Nanobody variants against a hydrophobic helical site on an archaeal DUF3227 domain-containing protein

The target here is a DUF3227 domain-containing protein from a Candidatus Bathyarchaeota archaeon, and the binder is a nanobody (VHH). The chemical problem is a mostly greasy surface with charge scattered around it. The target offers L36, I40, A43, L44, I73, F74, F80, I81 and M84, largely on helices, with D31, K72 and K83 among them. A binder has to cover the hydrophobic part without burying unpaired charge, and find partners for the charges it meets.

Target sequence: MNDNKNKQSFKLSEEELEKEFNNLLLEALDDSLSALGASIKEALYFHLEKLFSVKKETICNDPEKLSDGLAKIFGLGSKFIEKMIIDFVINRTGCKLSSDFQKQSFAESIQQIKRIFIMNRIAR

Starting nanobody: QVQLQESGGGLVQAGGSLRLSCVASGRTYNLDFAVWFRQAPGKERKFVAAILGGGTFYAESVKGRFTISRDNAKNTVHLQMNSLKPEDTAVYYCHSVDVPRLEQYWGKGTQVTVSS

Predicted structure:
């Protein structure tokens, strides 16, 4: 069975899994914003990059900063963008959370899903 | 300069219906993202319903009774309010955001009063 461990070369390190999750979160953000149209979506990415001095690829690495940025841009409306992102991520990962998103912060919800995502894939 | 204008509020008996409308005036601005909030006397503004493109979202207290929709031809967002209850009494505000400009817009509100 030692050769089976070597043949599972697609097993990812914790660092690689964290990057995979952050890319999923970016995909969730991009999908959630597509209803606004391409030019509005690009304007949002421009503003978020400027706020955090980062590139689009890394903007989701800090869910608390992402939440703060969405709130600065959308005000109270940011909660619906956040729910769309969480719904997308839950659907893709199969993770189960409380459905009451108003009792958990966006960042708390994302970190909880991220931990479950990484633990499940490391255990394999 | 964009201004949001709500209309359609009024006095109605419990169980009745009202249809609120929100339009943007001033420079051209598409209401692709719109949120209805309401504020009862002495309370904070609370979320009621939102539309983002084709997706819709509702507060639990209004699900099944209220419907948000967008008339693309008229660039108007509506809130159809059915089975109204006295606890729905509030000033209803329309809210939107111009993302390229980083501008948030609020209407002045329209009063809805539901008598028992």
């Amino acid at each position: 069975m030692n050769d089976n461990k070597n043949k599972q070369s697609f097993k990812l390190s914790e660092e690689e899994l964290e990057k995979e999750f952050n890319n999923l979160l970016l995909e969730a953000l991009d999908d959630s914003l597509s209803a606004l149209g391409a030019s509005i979506k690009e304007a949002l990415y421009f503003h978020l990059e400027k706020l955090f001095s980062v590139k689009k690829e890394t903007i989701c690495n800090d869910p608390e900063k992402l939440s703060d940025g969405l709130a600065k841009i959308f005000g109270l409306g940011s909660k619906f963008i956040e729910k769309m992102i969480i719904d997308f991520v839950i659907n893709r990962t199969g993770c189960k959370l409380s459905s009451d998103f108003q009792k958990q912060s966006f960042a708390e919800s994302i970190q909880q899903i991220k931990r479950i995502f990484i633990m499940n894939r490391i255990a394999r | 300069q964009v201004q949001l204008q709500e209309s359609g509020g009024g006095l109605v008996q419990a169980g009745g219906s009202l249809r609120l409308s929100c339009v943007a005036s001033g420079r051209t601005y598409n209401l692709d993202f719109a949120v209805w909030f309401r504020q009862a006397p002495g309370k904070e503004r609370k979320f009621v319903a939102a539309i983002l493109g084709g997706g819709t979202f509702y507060a639990e207290s209004v699900k099944g009774r209220f419907t948000i929709s967008r008339d693309n031809a008229k660039n108007t967002v509506h809130l159809q309010m059915n089975s109204l209850k006295p606890e729905d009494t509030a000033v209803y505000y329309c809210h939107s955001v111009d993302v390229p400009r980083l501008e948030q817009y609020w209407g002045k509100g329209t009063q809805v009063t539901v008598s028992s």

Numbering runs straight along each chain, so the nanobody positions are not Kabat or IMGT numbers. In the starting model, nanobody F33 (CDR1), L52 and F57 (CDR2), and V97, V99 and L102 (CDR3) supply most of the hydrophobic contact. The backbone of V99 and P100 also hydrogen-bonds to the target's H47.

The structures and the binding outcomes below all come from computational prediction, so treat them as reasonable estimates, not as measurements. Each variant is compared with the template, meaning the best design up to that point.

1. The first mutation is V97I, in CDR3. Here V97I is predicted to lower binding, so the template stays as it is. V97 packs against the target's F74 in the starting model. Isoleucine is just as greasy and only slightly larger, yet the model no longer settles on a reliable placement for the complex. One possible reading is that there is little spare room beside F74, but no contacts are available to confirm it.

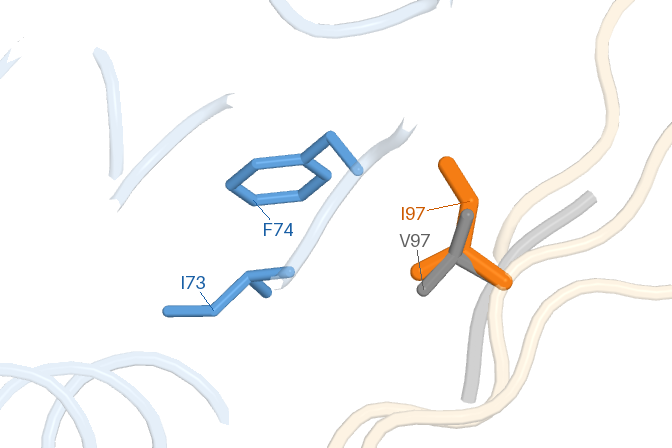
Close-up of V97I near the target's I73 and F74, with the old side chain in gray, the new one in orange and the target's residues in blue. The close-ups each come from a single predicted structure, whose polar contacts are dashed; some don't hold up in repeat predictions, and the text doesn't count them.

2. Next is L52A, in CDR2. Predicted affinity after L52A stands above that of the template, and the mutation is carried forward. L52 packs on the target's L36 and M84; A52 keeps L36 and gives up M84. Elsewhere, nanobody F37 picks up the target's G77 and nanobody R45 picks up L76, both from the framework. Perhaps the smaller side chain lets the nanobody sit better as a whole, which would make up for the lost methionine contact.

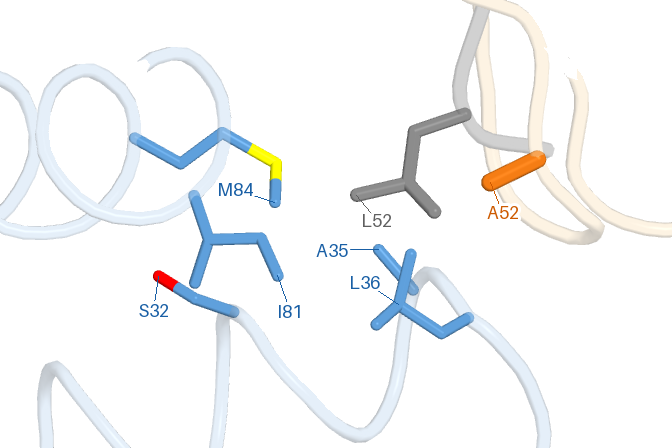
Close-up of L52A, with the target's S32, A35, L36, I81 and M84 drawn.

3. F57D is also in CDR2. One would expect the F57D variant to bind the target more weakly than the template, going by the prediction, and it is not kept. F57 lies against the target's F80 and M84. Aspartate swaps that aromatic ring for a short, charged side chain, and the model gives no dependable pose for the result. A likely reason is the lost hydrophobic contact, with nothing in this template shown to repay it.

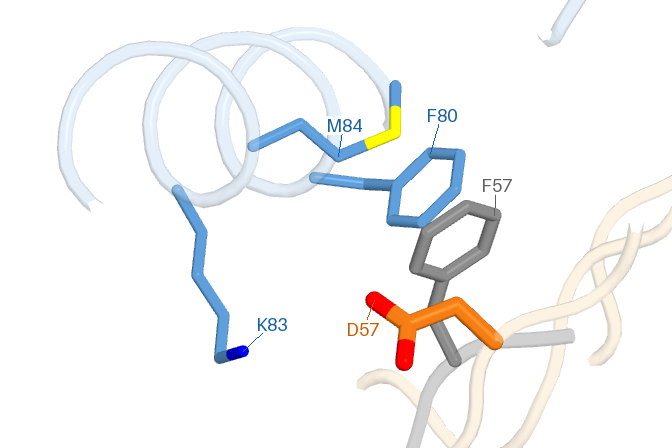
Close-up of F57D, with the target's F80, K83 and M84 drawn.

4. The A50Q variant changes another CDR2 residue. The prediction is that A50Q compromises binding, so the template is unchanged. A50 is a small side chain resting on the target's F80. Glutamine is longer and polar, and the predicted complex loses its definition. The inference is that a bulky amide is a poor replacement for a small nonpolar group facing an aromatic ring.

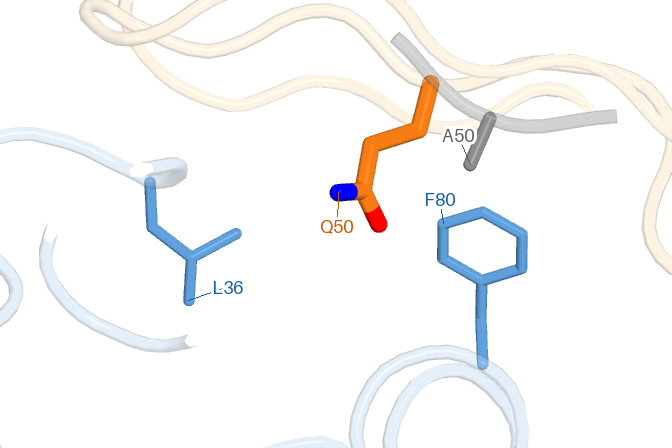
Close-up of A50Q, with the target's L36 and F80 drawn.

5. L102F moves to the far end of CDR3. Here L102F is predicted to lower binding, and the template stands. L102 packs on the target's H47 and I73. Phenylalanine keeps the hydrophobic character but is bulkier, and the modelled complex has no trustworthy arrangement to read contacts from. Since greasiness is retained, size is the more plausible problem, though that remains a guess.

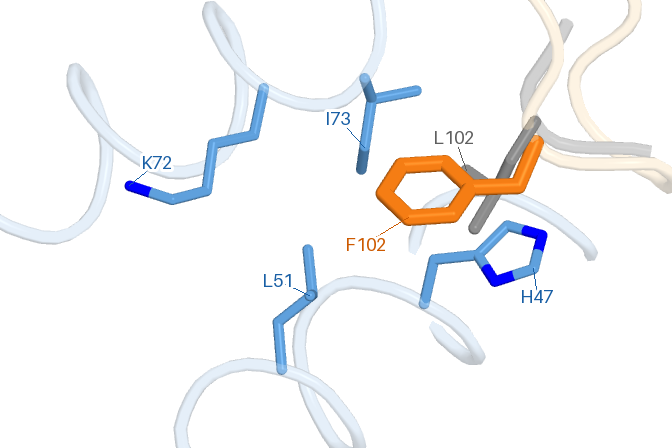
Close-up of L102F, with the target's H47, L51, K72 and I73 drawn.

6. Y58W sits at the end of CDR2. Predicted affinity after Y58W stands below that of the template, so the tyrosine stays. Y58 makes no steady contact with the target to begin with, and the tryptophan version comes without a pose firm enough to interpret. The contacts therefore don't explain this result. It is a reminder that a residue can matter to a prediction without visibly touching the target.

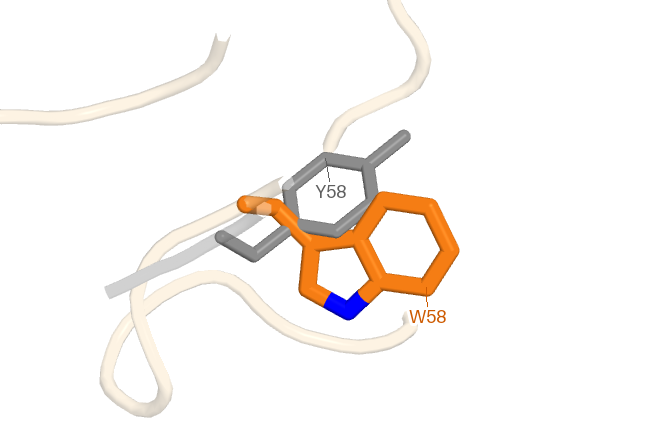
Close-up of Y58W, where no target residue is close enough to be drawn.

7. V35R places an arginine in CDR1. One would expect the V35R variant to bind the target far more weakly than the template, according to the model, and it is dropped. V35 packs on the target's F80, a small hydrophobic side chain against an aromatic one. Arginine is long and positively charged, and no convincing placement survives the change. The likely trouble is a bulky charge in a greasy spot with no partner evident.

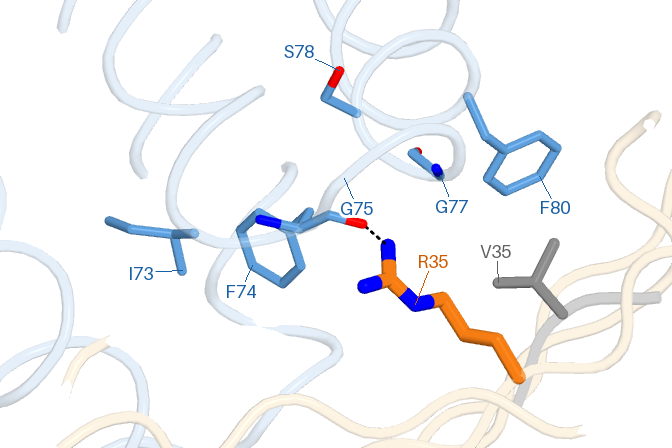
Close-up of V35R, with the target's I73, F74, G75, G77, S78 and F80 drawn.

8. F33P is next, also in CDR1. The mutation appears to compromise binding in the prediction, and the template keeps its phenylalanine. In the current template, F33 packs on the target's L36, F74 and F80, so one ring touches three hydrophobic residues. Proline has no aromatic ring and is much smaller, and the model cannot place the variant with any assurance. Loss of that broad contact is the simplest explanation.

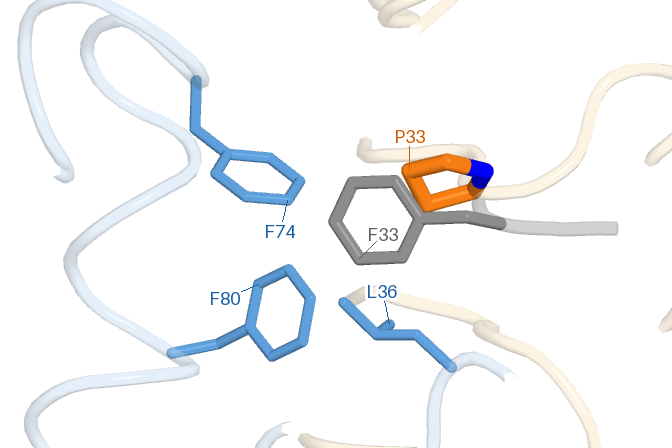
Close-up of F33P, with the target's L36, F74 and F80 drawn.

9. This variant carries two mutations together, G55R in CDR2 and H95Y in CDR3. Here the pair G55R and H95Y is predicted to raise binding, and both go into the template. G55 has no steady contact with the target, whereas R55 forms a salt bridge with the target's D31 and packs on its A35 and M84. At the other position, the side chains of H95 and Y95 both hydrogen-bond to the backbone of the target's F74. The framework contacts from F37 to the target's G77 and from R45 to its L76 disappear. The new salt bridge is an attractive explanation, but with both mutations made at once, the gain can't be assigned to either.

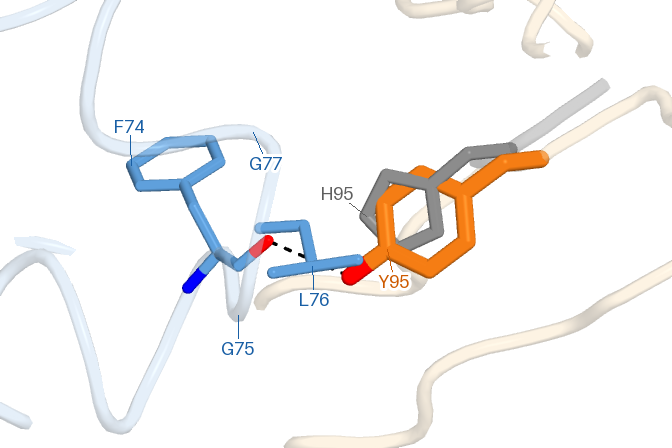
Close-up of H95Y, one of this variant's two mutations, with the target's F74, G75, L76 and G77 drawn.

10. D32I changes the residue just before F33 in CDR1. Predicted affinity after D32I stands far above that of the template, and the isoleucine is carried forward. D32 only grazes the target's L36 and I40, while I32 packs properly on L36. Other contacts rearrange: nanobody F33 trades the target's L36 for I81, A52 reaches M84, and R55 switches its salt bridge from D31 to D87. The probable reason is simple polarity, since a hydrophobic side chain suits this leucine better than a negative charge does.

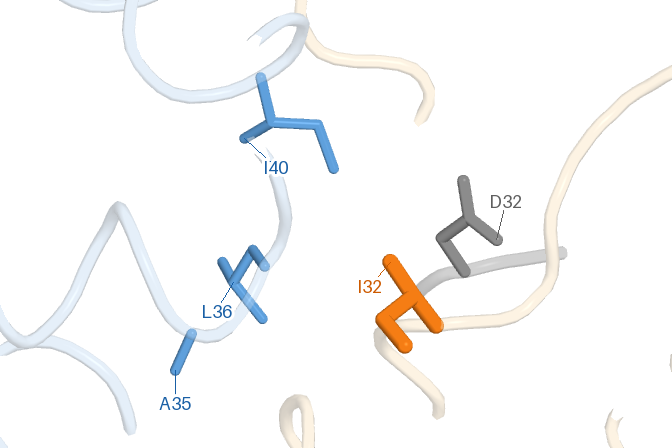
Close-up of D32I, with the target's A35, L36 and I40 drawn.

11. R55E reverses the charge at a CDR2 position introduced two variants back. One would expect the R55E variant to bind the target more weakly than the template, as modelled, so R55 remains. R55 pairs with the target's D87. E55 packs on the target's M84 instead, and the salt bridge is gone. F33 also loses the target's I81, and A52 loses M84. A negative side chain near the target's acidic D87 would be expected to repel it, which fits the drop.

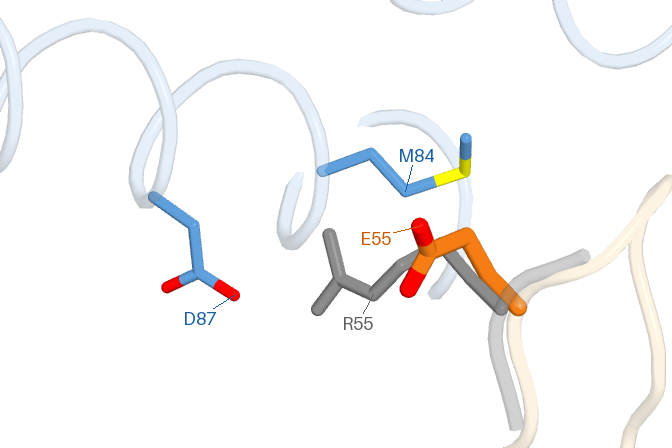
Close-up of R55E, with the target's M84 and D87 drawn.

12. F57Y returns to CDR2. The mutation appears to be neutral in the prediction, and the template keeps F57. F57 packs on the target's F80, K83 and M84; Y57 keeps K83 and M84 but not F80. Around it, F33 regains the target's L36, and R55 packs on M84 and pairs with D31 in place of D87. The side chain of Y95 loses a hydrogen bond to the backbone of the target's L76. Tyrosine retains the aromatic ring, which may be why so little changes overall.

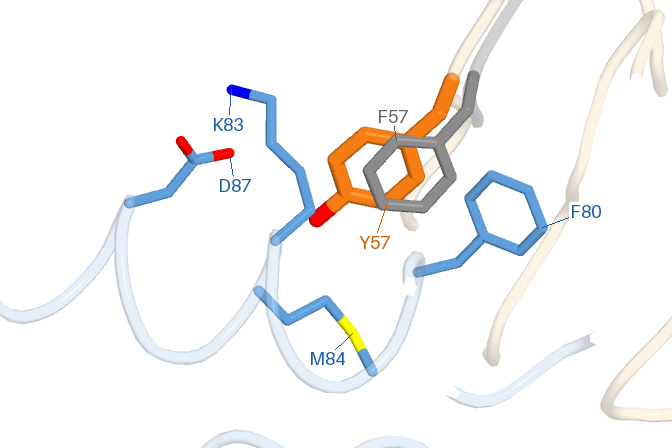
Close-up of F57Y, with the target's F80, K83, M84 and D87 drawn.

13. F33S revisits the central CDR1 phenylalanine. Here F33S is predicted to lower binding by a large margin, and it is rejected. F33 packs on the target's F74, G77, F80 and I81, while S33 just brushes L36. A backbone-to-backbone hydrogen bond appears between nanobody G53 and the target's A35. Against that, R55 loses its salt bridge with D87, and the side chains of Y95 and Q104 lose hydrogen bonds to the backbone of the target's L76 and K72. A small polar side chain cannot replace an aromatic ring across this much hydrophobic surface, which is probably the main cost.

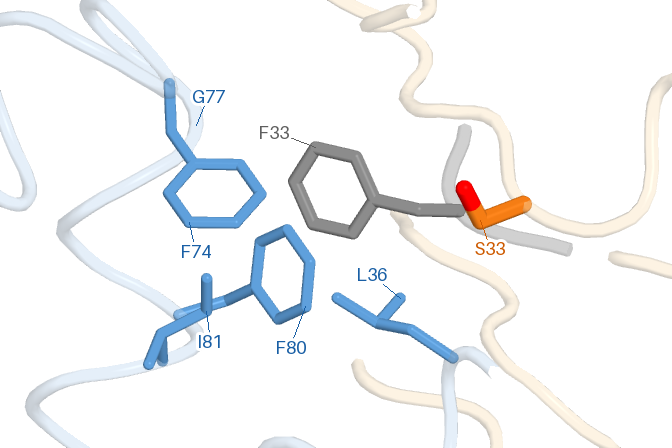
Close-up of F33S, with the target's L36, F74, G77, F80 and I81 drawn.

14. G53D adds an acidic side chain to CDR2. Predicted affinity after G53D stands far below that of the template, so the glycine is retained. G53 lies close to the target's A35 and L36 without really engaging them. D53 does pack on A35, F33 regains L36, and Y95 packs on G77. The losses are the R55 salt bridge with D87 and the side-chain hydrogen bonds from Y95 and Q104 to the backbone of L76 and K72. The likely reason is that this tight spot has little room for a side chain where glycine had none.

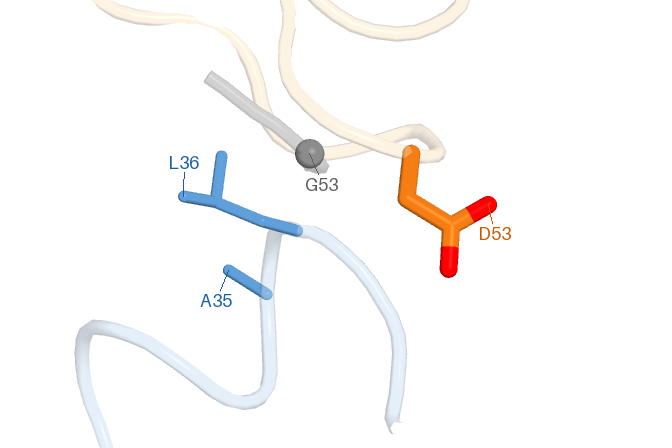
Close-up of G53D, with the target's A35 and L36 drawn.

15. F57D is tried a second time, now on a template that also carries D32I, L52A, G55R and H95Y. One would expect the F57D variant to bind the target more tightly than this template, going by the model, and it is carried forward. F57 packs on the target's F80, K83 and M84. D57 gives up M84, keeps F80 and K83, and forms a salt bridge with K83. F33 also gains the target's L36, A52 gains F80, and the side chain of R55 hydrogen-bonds to the backbone of D31. In exchange, V35 and F47 lose F80, and R55 loses its salt bridge with D87. Opposite charges meeting at K83 probably account for some of the gain. Why the same mutation scores differently on the two templates is not settled by the contacts, because the earlier attempt had no clear pose.

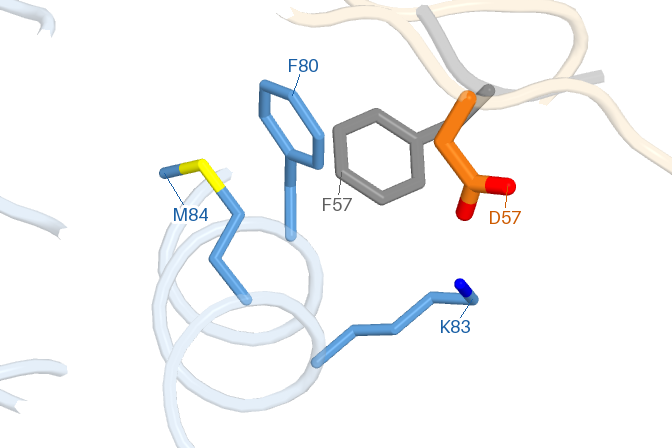
Close-up of F57D in the later template, with the target's F80, K83 and M84 drawn.

16. Q104A trims a CDR3 side chain. The mutation appears to be neutral in the prediction, and the template keeps Q104. The glutamine has only marginal proximity to the target's A71, K72, I73, F74 and G75, and A104 has no steady contact at all. With so little contact to lose, a flat result is unsurprising.

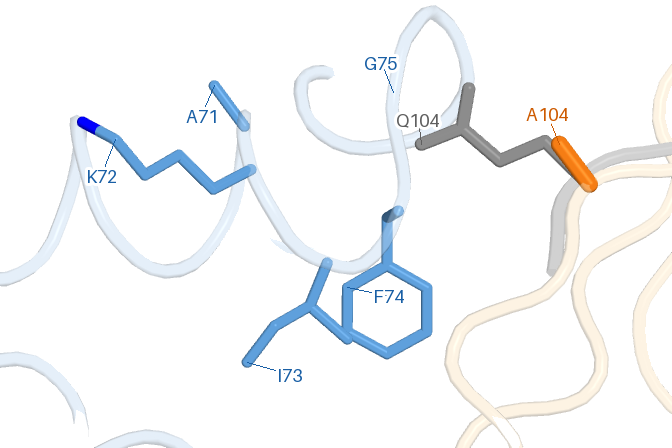
Close-up of Q104A, with the target's A71, K72, I73, F74 and G75 drawn.

17. F33Y makes a conservative change in CDR1. Here F33Y is predicted to keep binding steady, and F33 stays in the template. F33 packs on the target's L36, F74, G77 and I81. Y33 holds L36 and F74, takes up F80 in place of I81, and hydrogen-bonds through its side chain to the backbone of G77. The aromatic ring is still there, which is likely why the position tolerates the added hydroxyl.

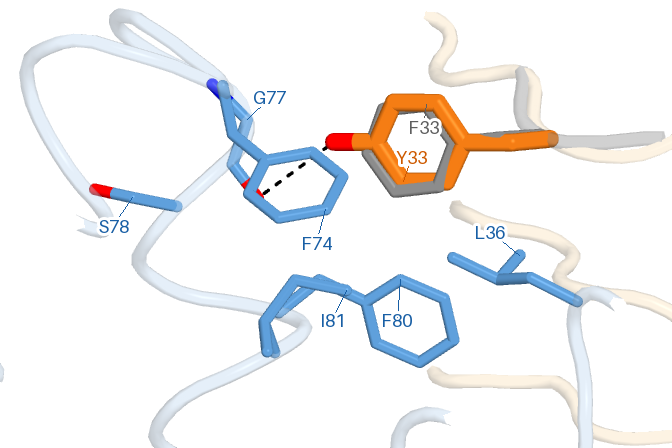
Close-up of F33Y, with the target's L36, F74, G77, S78, F80 and I81 drawn.

18. G53Y puts a large aromatic side chain in CDR2. Predicted affinity after G53Y stands below that of the template, and the glycine is kept again. G53 barely reaches the target's A35, whereas Y53 packs on it. At the same time, I32 loses its contact with the target's L36. The new ring may be crowding its surroundings, so that one contact is bought at the expense of another.

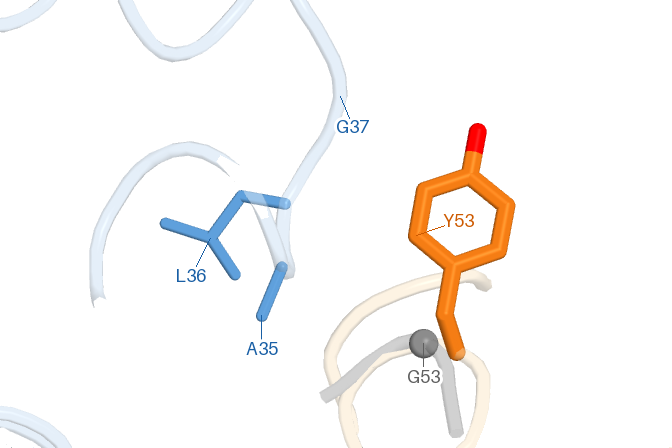
Close-up of G53Y, with the target's A35, L36 and G37 drawn.

19. Q104T tests a small polar side chain in CDR3. One would expect the Q104T variant to bind the target just as tightly as the template, by the model's estimate, and the template is not changed. Q104 sits loosely near the target's A71, K72, I73, F74 and G75, and T104 has no lasting contact there. Y95 packs on the target's L76 and gains a side-chain hydrogen bond to its backbone, but this brings no predicted advantage. Again, the glutamine had little contact to give up.

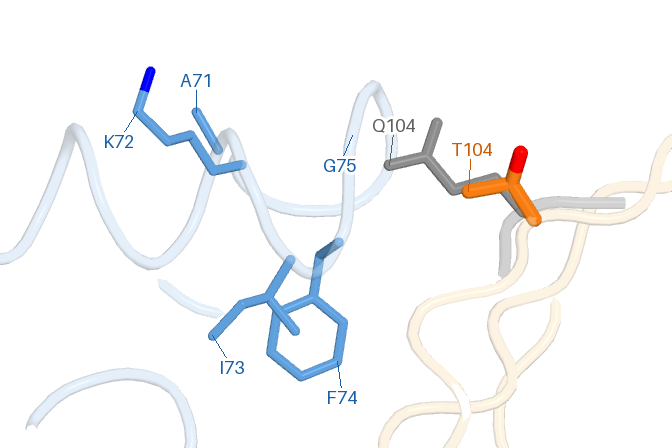
Close-up of Q104T, with the target's A71, K72, I73, F74 and G75 drawn.

The best design overall is the template reached with the second F57D variant. It carries D32I, L52A, G55R, F57D and H95Y, and is predicted to bind far better than the starting nanobody.

Final nanobody: QVQLQESGGGLVQAGGSLRLSCVASGRTYNLIFAVWFRQAPGKERKFVAAIAGGRTDYAESVKGRFTISRDNAKNTVHLQMNSLKPEDTAVYYCYSVDVPRLEQYWGKGTQVTVSS

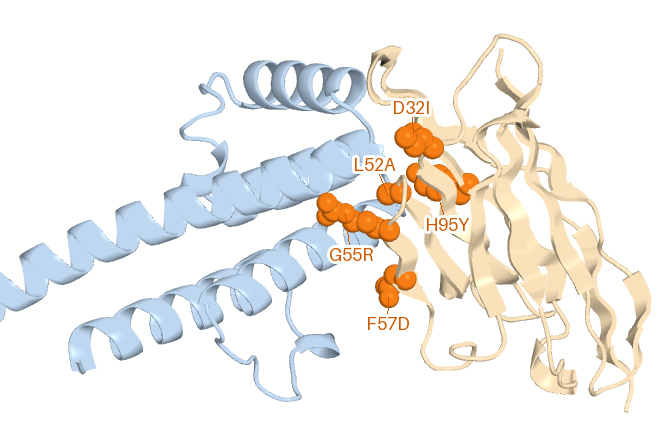
The whole final complex, with the target in pale blue, the nanobody in pale orange and the side chains that differ from the start shown as orange spheres.

So what does this target want from a binder? The predictions favor an aromatic side chain at nanobody position 33, over the target's L36, F74, G77 and I81. Phenylalanine and tyrosine come out level there, while proline and serine lose. Next to it, position 32 favors isoleucine over aspartate, against the target's L36.

In CDR2, small is often better. Alanine beats leucine at 52, alanine beats glutamine at 50, and glycine at 53 beats both aspartate and tyrosine. Position 55 favors arginine over glutamate, with the target's acidic D31 and D87 nearby. Arginine's advantage over the original glycine is less certain, because it arrived together with H95Y. Position 57 depends on context: phenylalanine and tyrosine are equivalent in one template, and aspartate wins there by pairing with the target's K83, yet the same aspartate loses in an earlier template.

In CDR3, the predictions favor keeping V97 against the target's F74 and L102 against H47 and I73, since a slightly larger hydrophobic side chain loses at each. V99 and P100 were never varied, but they hold hydrophobic contacts and backbone hydrogen bonds to the target's H47 in the final model, so they are sensible to leave alone. Position 104 is permissive.

The things to avoid are a bulky charge at position 35 near the target's F80, extra side chains at 53, and the assumption that a new contact means a better binder. Both G53 variants gain contact with the target's A35 and are still predicted to bind more weakly.